# Fitting a minibinder to a DUF4168 protein

How does a binder cover greasy side chains without stranding the polar groups between them? That is the problem posed by this mostly helical site on a DUF4168 domain-containing protein from Gracilimonas, where methionines and aromatic rings mingle with glutamines and glutamates. Nothing here is measured: structures and binding effects alike are computed predictions.

The target sequence is: MRYTFIVFLGLIFSTATVFAQQQQMPPQPEPLSPEEVTDEHLEKVSNVAKAGESIQKEAQEKMESIVDEVGMEFSRFQEIMMAQQNPQIAGQMELTSEEQKYLQEIQPKLMEVTQEINQKYMVKIEEEGLTVQRFQQITQAIQAHQVVAERFEKINNPDSEEDNENE

The starting binder, 84 residues long, is: EEEEEEEEIIEELEFLLRIFRDLYFVFAVIAKRKARKKKKKKKKHPGHDEDEEDEEEIKALDSFGYILLILQFIVQFFLSKLRQ

Co-folded model of the target and the binder:
Amino acid sequence: MRYTFIVFLGLIFSTATVFAQQQQMPPQPEPLSPEEVTDEHLEKVSNVAKAGESIQKEAQEKMESIVDEVGMEFSRFQEIMMAQQNPQIAGQMELTSEEQKYLQEIQPKLMEVTQEINQKYMVKIEEEGLTVQRFQQITQAIQAHQVVAERFEKINNPDSEEDNENE
Amino acid sequence: EEEEEEEEIIEELEFLLRIFRDLYFVFAVIAKRKARKKKKKKKKHPGHDEDEEDEEEIKALDSFGYILLILQFIVQFFLSKLRQ
């Protein structure tokens, strides 16, 4: 019930208190420095990513089912979503009135999938012993520091495990 | 009270967006590493049809990133509706 109410934004007033119990995160935690990031941190993030492959397949299957129910091809749905991220393409994208109605109809169900998928990722993060804030600090360190990104890449590439000790 | 509840919903949606964005970057790093490794392998063994297979594997890894982008767009769309 709690997760369903977020998908139905017209009913948001009845469920806002449930989300208030979560600790308010800063918009972007400061990345850890390269010295603060351990190999254990990176292994934990890698494990979350590996679990994410099945989570992403589930997300795709659920979104495919929702889009199919209204009669839209999933490839067309993907095209529309990707075009919204590129202003040059979005400005040339023409949606039929029928497509606009389908998109409005599926919005609450798509938000429900979005929230469900996020909860699955949060469970995996917690199973690895990370707080969500620490997970974000590590992933931001991967983005901010090439040396951390290279370390993370080696953990995800078993062919180079023998060489990561030399660096 | 209504405005306070809406702000809390917006904050929760922004949190979801940050999580999906972080996950997208994690997958992008993994995909970038595999793409570089294939290009290095291609230089050692100048390929024929093998080059097409490598590109398809890279595209398959990017497809998981596209799902995360779609999830981010869905959240951003709801955020824009709340902030109008």

Every mutation is in the binder, and each mutant is compared with the incumbent, the best design so far.

## The tip of helix 1 and the face of helix 3

What does Glu5→Arg do near the start of helix 1? Predicted binding is about the same. The glutamate rests against target Phe13, while the arginine only grazes target Phe13 and Ala16. Neither forms a salt bridge, which may be why reversing the charge matters so little.

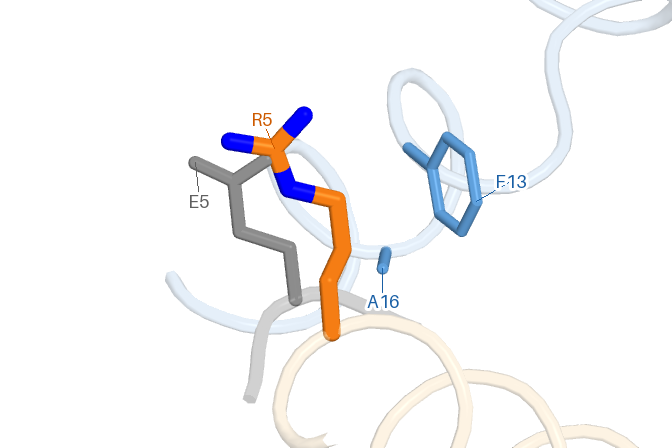
Glu5→Arg beside target Phe13 and Ala16, with the old side chain gray, the new one orange and target residues blue. These views use one predicted model apiece and draw its polar contacts as dashes; some don't hold up in repeat predictions, and the text doesn't count them.

How does Phe73→Ser fare in helix 3? It leaves predicted binding essentially unchanged. The ring lies against target Met81 and Gln85. Serine still touches that methionine and hydrogen-bonds to its backbone and to target Gln85, so polar contacts plausibly make up for the lost bulk.

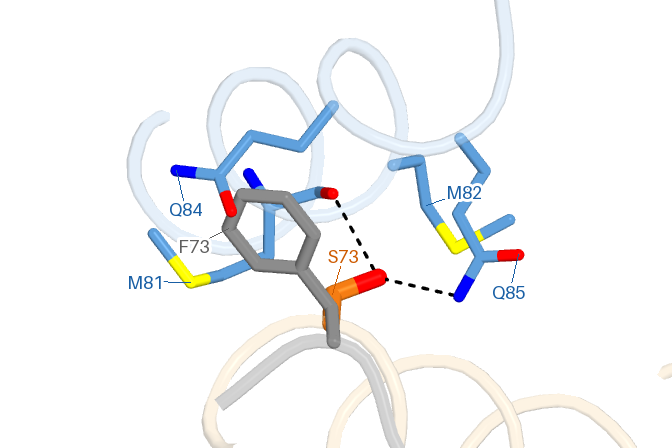
Phe73→Ser with target Met81, Met82, Gln84 and Gln85.

And Phe78→Asp, further along that helix? Predicted binding is weaker. Phenylalanine covers target Gln107 and Met111, whereas the mutant cannot be placed reliably on the target. A likely reason is that a short, charged side chain gives up water without finding a partner beside the methionine.

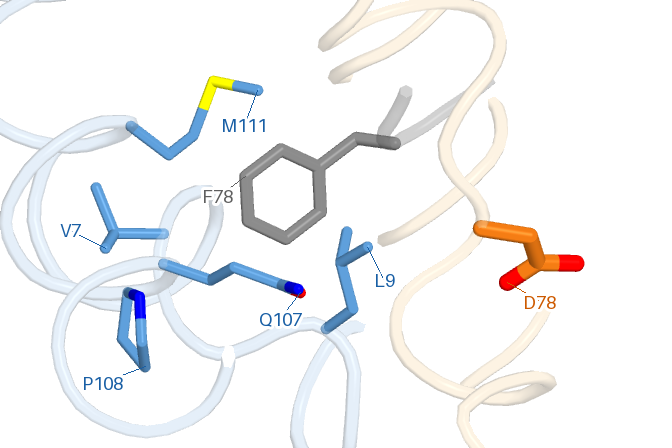
Phe78→Asp laid onto the earlier design's pose, near target Gln107, Pro108 and Met111.

What comes of Phe64→Leu + Ile74→Met? The pair makes no appreciable difference to predicted binding. Binder Phe64 skims target Glu53 and Gln56, and leucine settles against the glutamate. At position 74, methionine keeps isoleucine's contact with target Leu110 and also reaches target Phe77 and Met81. Other contacts shift along helix 3, and the added packing brings no net gain.

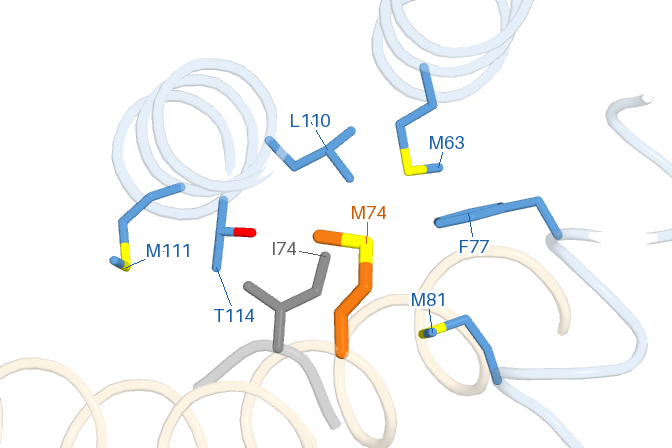
Ile74→Met among target Phe77, Met81 and Leu110.

## Along helices 1 and 3

What happens with Val29→Lys + Leu69→Trp? Together they give weaker predicted binding. In the incumbent, Val29 of helix 1 meets target Glu153, and Leu69 of helix 3 just brushes target Met82. Lysine might seem a natural partner for the glutamate, but the mutant has no dependable pose. Either larger side chain could be the obstacle.

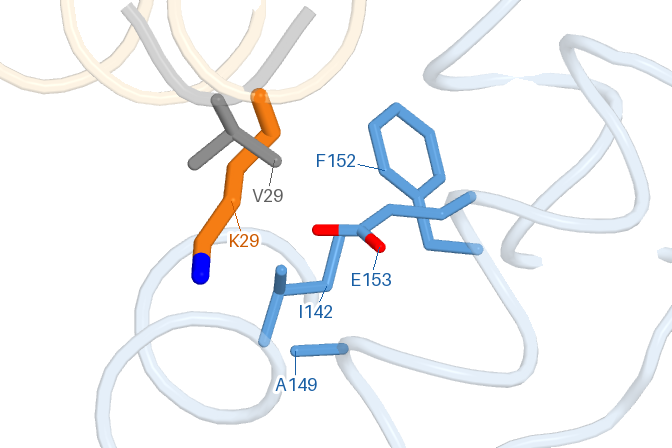
Val29→Lys near target Ala149, Phe152 and Glu153.

How about Glu5→Trp + Ile9→Val? Predicted binding holds roughly level. The original residues touch target Phe13 and Ile12, respectively, and neither replacement keeps a lasting contact. Binder Arg18 also lets go of target Pro27. This end of helix 1 appears to contribute little.

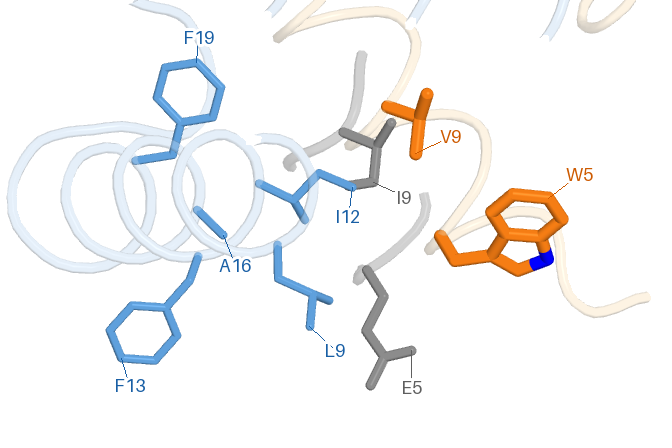
Glu5→Trp + Ile9→Val with target Leu9, Ile12, Phe13 and Ala16.

What is the effect of Leu13→Ile in helix 1? The mutant's predicted binding is weaker. Leucine leans on target Met111, but with its isomer the placement of the binder becomes uncertain. Isoleucine branches closer to the backbone and favors helices less, so shape may matter here even when size and greasiness are preserved.

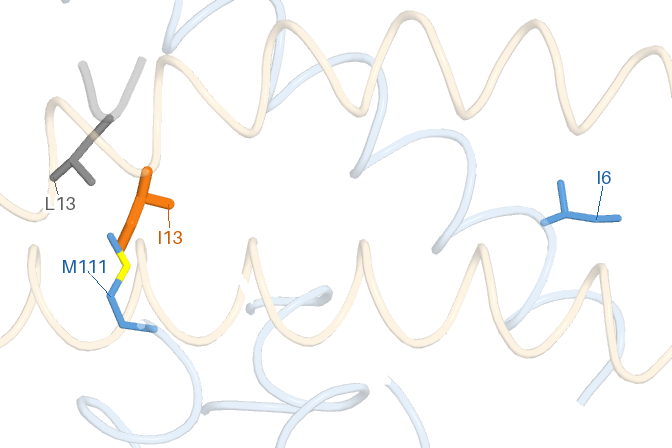
Leu13→Ile near target Ile6 and Met111.

Where does Glu5→Asp lead? Predicted binding barely moves. The shorter acid loses the contact with target Phe13 and finds no steady substitute. Like arginine and tryptophan before it, aspartate suggests that little depends on this position.

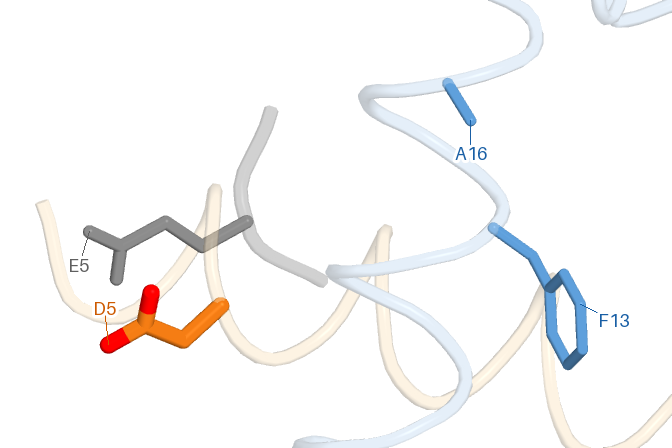
Glu5→Asp beside target Phe13 and Ala16.

What about Leu71→Asn + Ile74→Glu in helix 3? The result is weaker predicted binding. The leucine and isoleucine sit against target Thr114 and Leu110, respectively, and their replacements leave no well-defined complex. Burying an amide and a charge on this largely nonpolar surface is probably costly, though their separate effects are unknown.

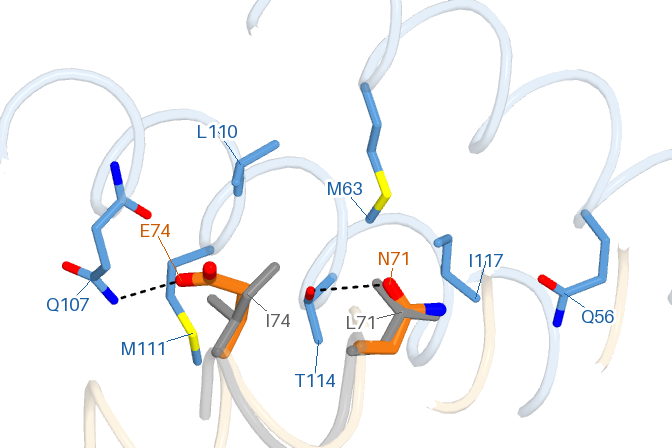
Leu71→Asn + Ile74→Glu near target Met63, Leu110, Met111 and Thr114.

How does Glu11→Asp compare? Its predicted binding is much like the incumbent's. Neither acid keeps in touch with the target from this spot on helix 1, so removing a methylene group has little to disturb.

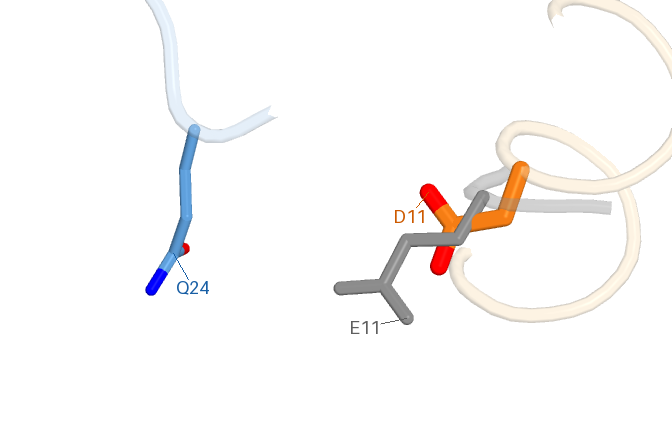
Glu11→Asp with target Gln24.

## The outer turns of the binding helices

What does Phe77→Trp do in helix 3? Predicted binding is stronger, and this mutant becomes the incumbent. Phenylalanine lies against target Gln107; tryptophan keeps that contact and extends to target Leu103. The larger ring plausibly covers nonpolar surface that was out of reach. Elsewhere, binder Phe25 gains target Ile142, but that also happens in mutants with unchanged predicted binding.

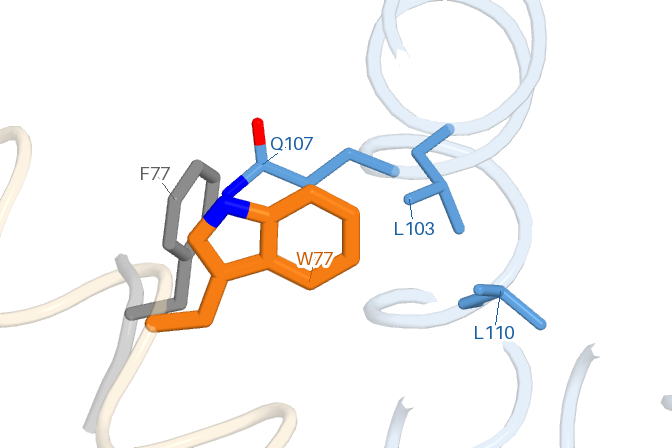
Phe77→Trp with target Leu103, Gln107 and Leu110.

With Trp77 in place, what follows from Glu11→Tyr? There is no clear change in predicted binding. The glutamate at most brushes target Met25, while tyrosine rests on target Pro26. Aromatic rings often pair well with proline, but this peripheral contact seems to add little, and Glu11 stays.

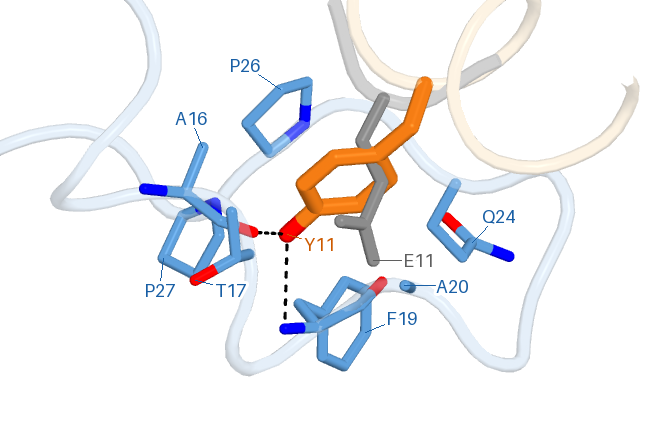
Glu11→Tyr near target Gln24, Pro26 and Pro27.

And Glu8→Tyr, a turn earlier in helix 1? Predicted binding again stays about level. Glutamate forms a salt bridge with target Arg2, whereas tyrosine lies against target Phe19 in a shifted pose. Trading an ion pair for an aromatic contact appears to be an even exchange.

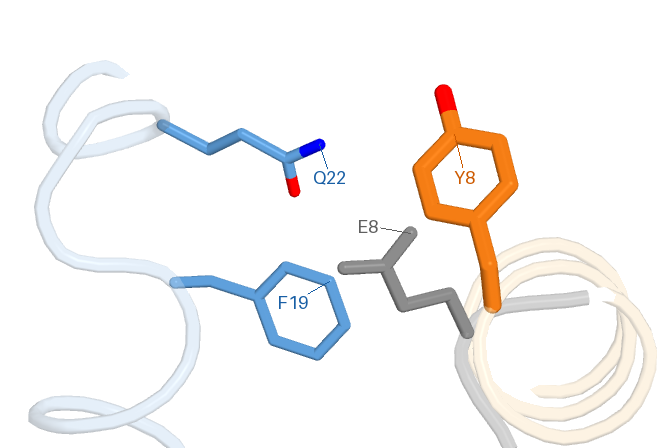
Glu8→Tyr near target Phe19 and Gln22, with the old binder laid onto the new pose.

## Around target Met111, Thr114 and Asn118

What does Leu16→Gln bring to helix 1? It gives stronger predicted binding and is carried forward with Trp77. Both side chains lie against target Asn118, but the mutant adds a hydrogen bond to it from the binder's backbone. The pose shifts too, bringing binder Phe20 onto target Ile117, and binder Ile74 and Val75 onto target Thr114. Glutamine may suit this polar neighborhood better, although the gain could equally come from the repacking.

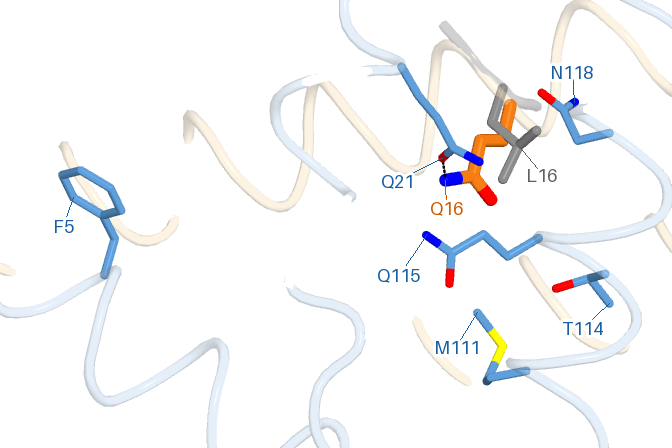
Leu16→Gln among target Met111, Thr114, Gln115 and Asn118.

How does Phe64→Tyr + Ile74→Phe turn out? Predicted binding is far weaker. Tyrosine keeps the backbone hydrogen bond to target Gln56 but loses the packing on target Glu53. At position 74, the ring retains target Leu110 while exchanging target Phe77 and Thr114 for target Met81 and Gln107. The pose moves, and binder Leu71 and Lys81 lose contacts. A rigid ring may fit poorly where flexible methionine was tolerated, but the tyrosine could share the blame.

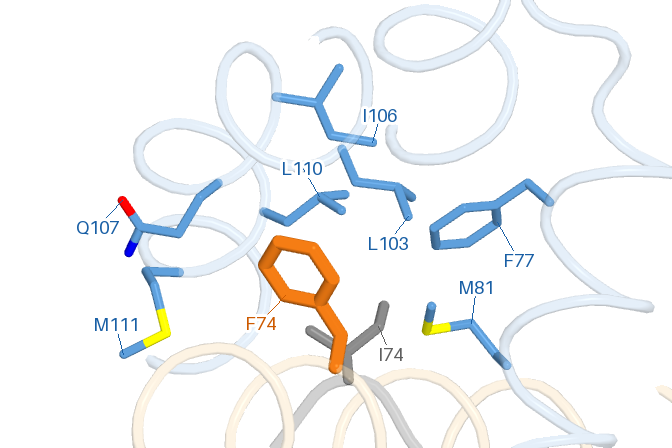
Ile74→Phe among target Phe77, Met81, Gln107 and Leu110.

What results from Glu12→Asn + Phe78→Leu? Predicted binding is stronger, making this the incumbent. In helix 1, Glu12 touches target Val18, whereas asparagine hydrogen-bonds to target Gln115, as binder Gln16 now does too. In helix 3, leucine keeps phenylalanine's contacts with target Gln107 and Met111, offering the nonpolar surface that aspartate lacked. Both mutations make chemical sense, but neither is tested alone, so the credit cannot be divided.

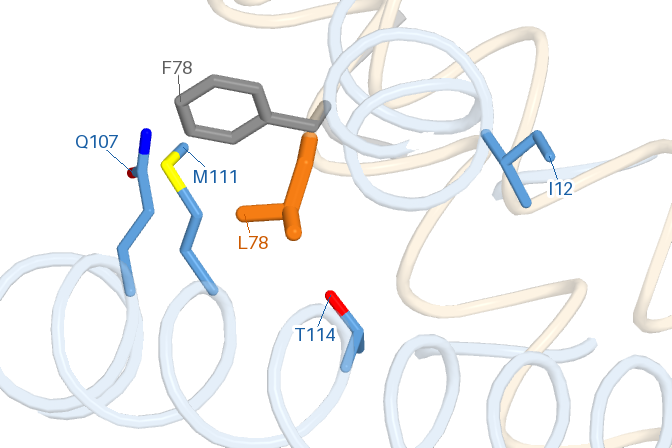
Phe78→Leu with target Gln107, Met111 and Thr114.

## The whole interface

The best design overall carries Glu12→Asn + Leu16→Gln + Phe77→Trp + Phe78→Leu. Its predicted binding is far stronger than the starting design's, and its interface is modelled with confidence.

Its sequence is: EEEEEEEEIIENLEFQLRIFRDLYFVFAVIAKRKARKKKKKKKKHPGHDEDEEDEEEIKALDSFGYILLILQFIVQWLLSKLRQ

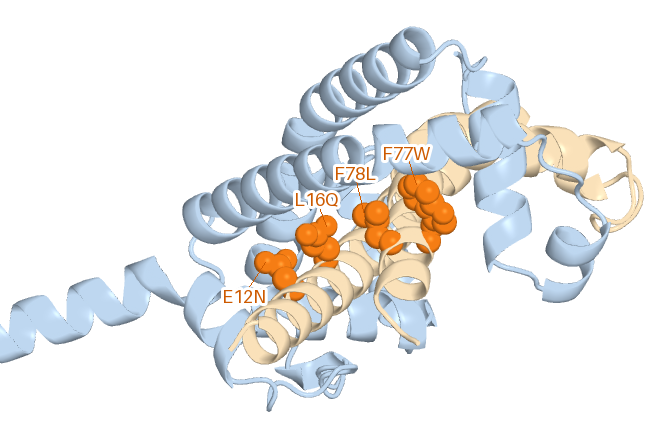
The final complex, with the target pale blue, the binder pale orange and side chains that differ from the start as orange spheres.

So what does this target want from a binder? On helix 3, the predictions favor a nonpolar face: tryptophan at 77 reaching target Leu103, leucine or phenylalanine at 78 against target Met111, isoleucine or methionine at 74, and leucine retained at 71. On helix 1, they favor leucine at 13 and neutral amides at 12 and 16, facing target Thr114, Gln115 and Asn118. Binder Phe15, Phe20, Leu23, Val26, Phe27 and Ile30 supply further packing, while binder Asp22, Arg33 and Arg36 make polar links, though none of these is tested by mutation.

Binder positions 5, 8, 9, 11 and 73 tolerate the changes tried but yield no predicted gain. The predictions argue against aspartate at 78 and isoleucine at 13, and against the combinations Leu71→Asn + Ile74→Glu, Val29→Lys + Leu69→Trp and, above all, Phe64→Tyr + Ile74→Phe.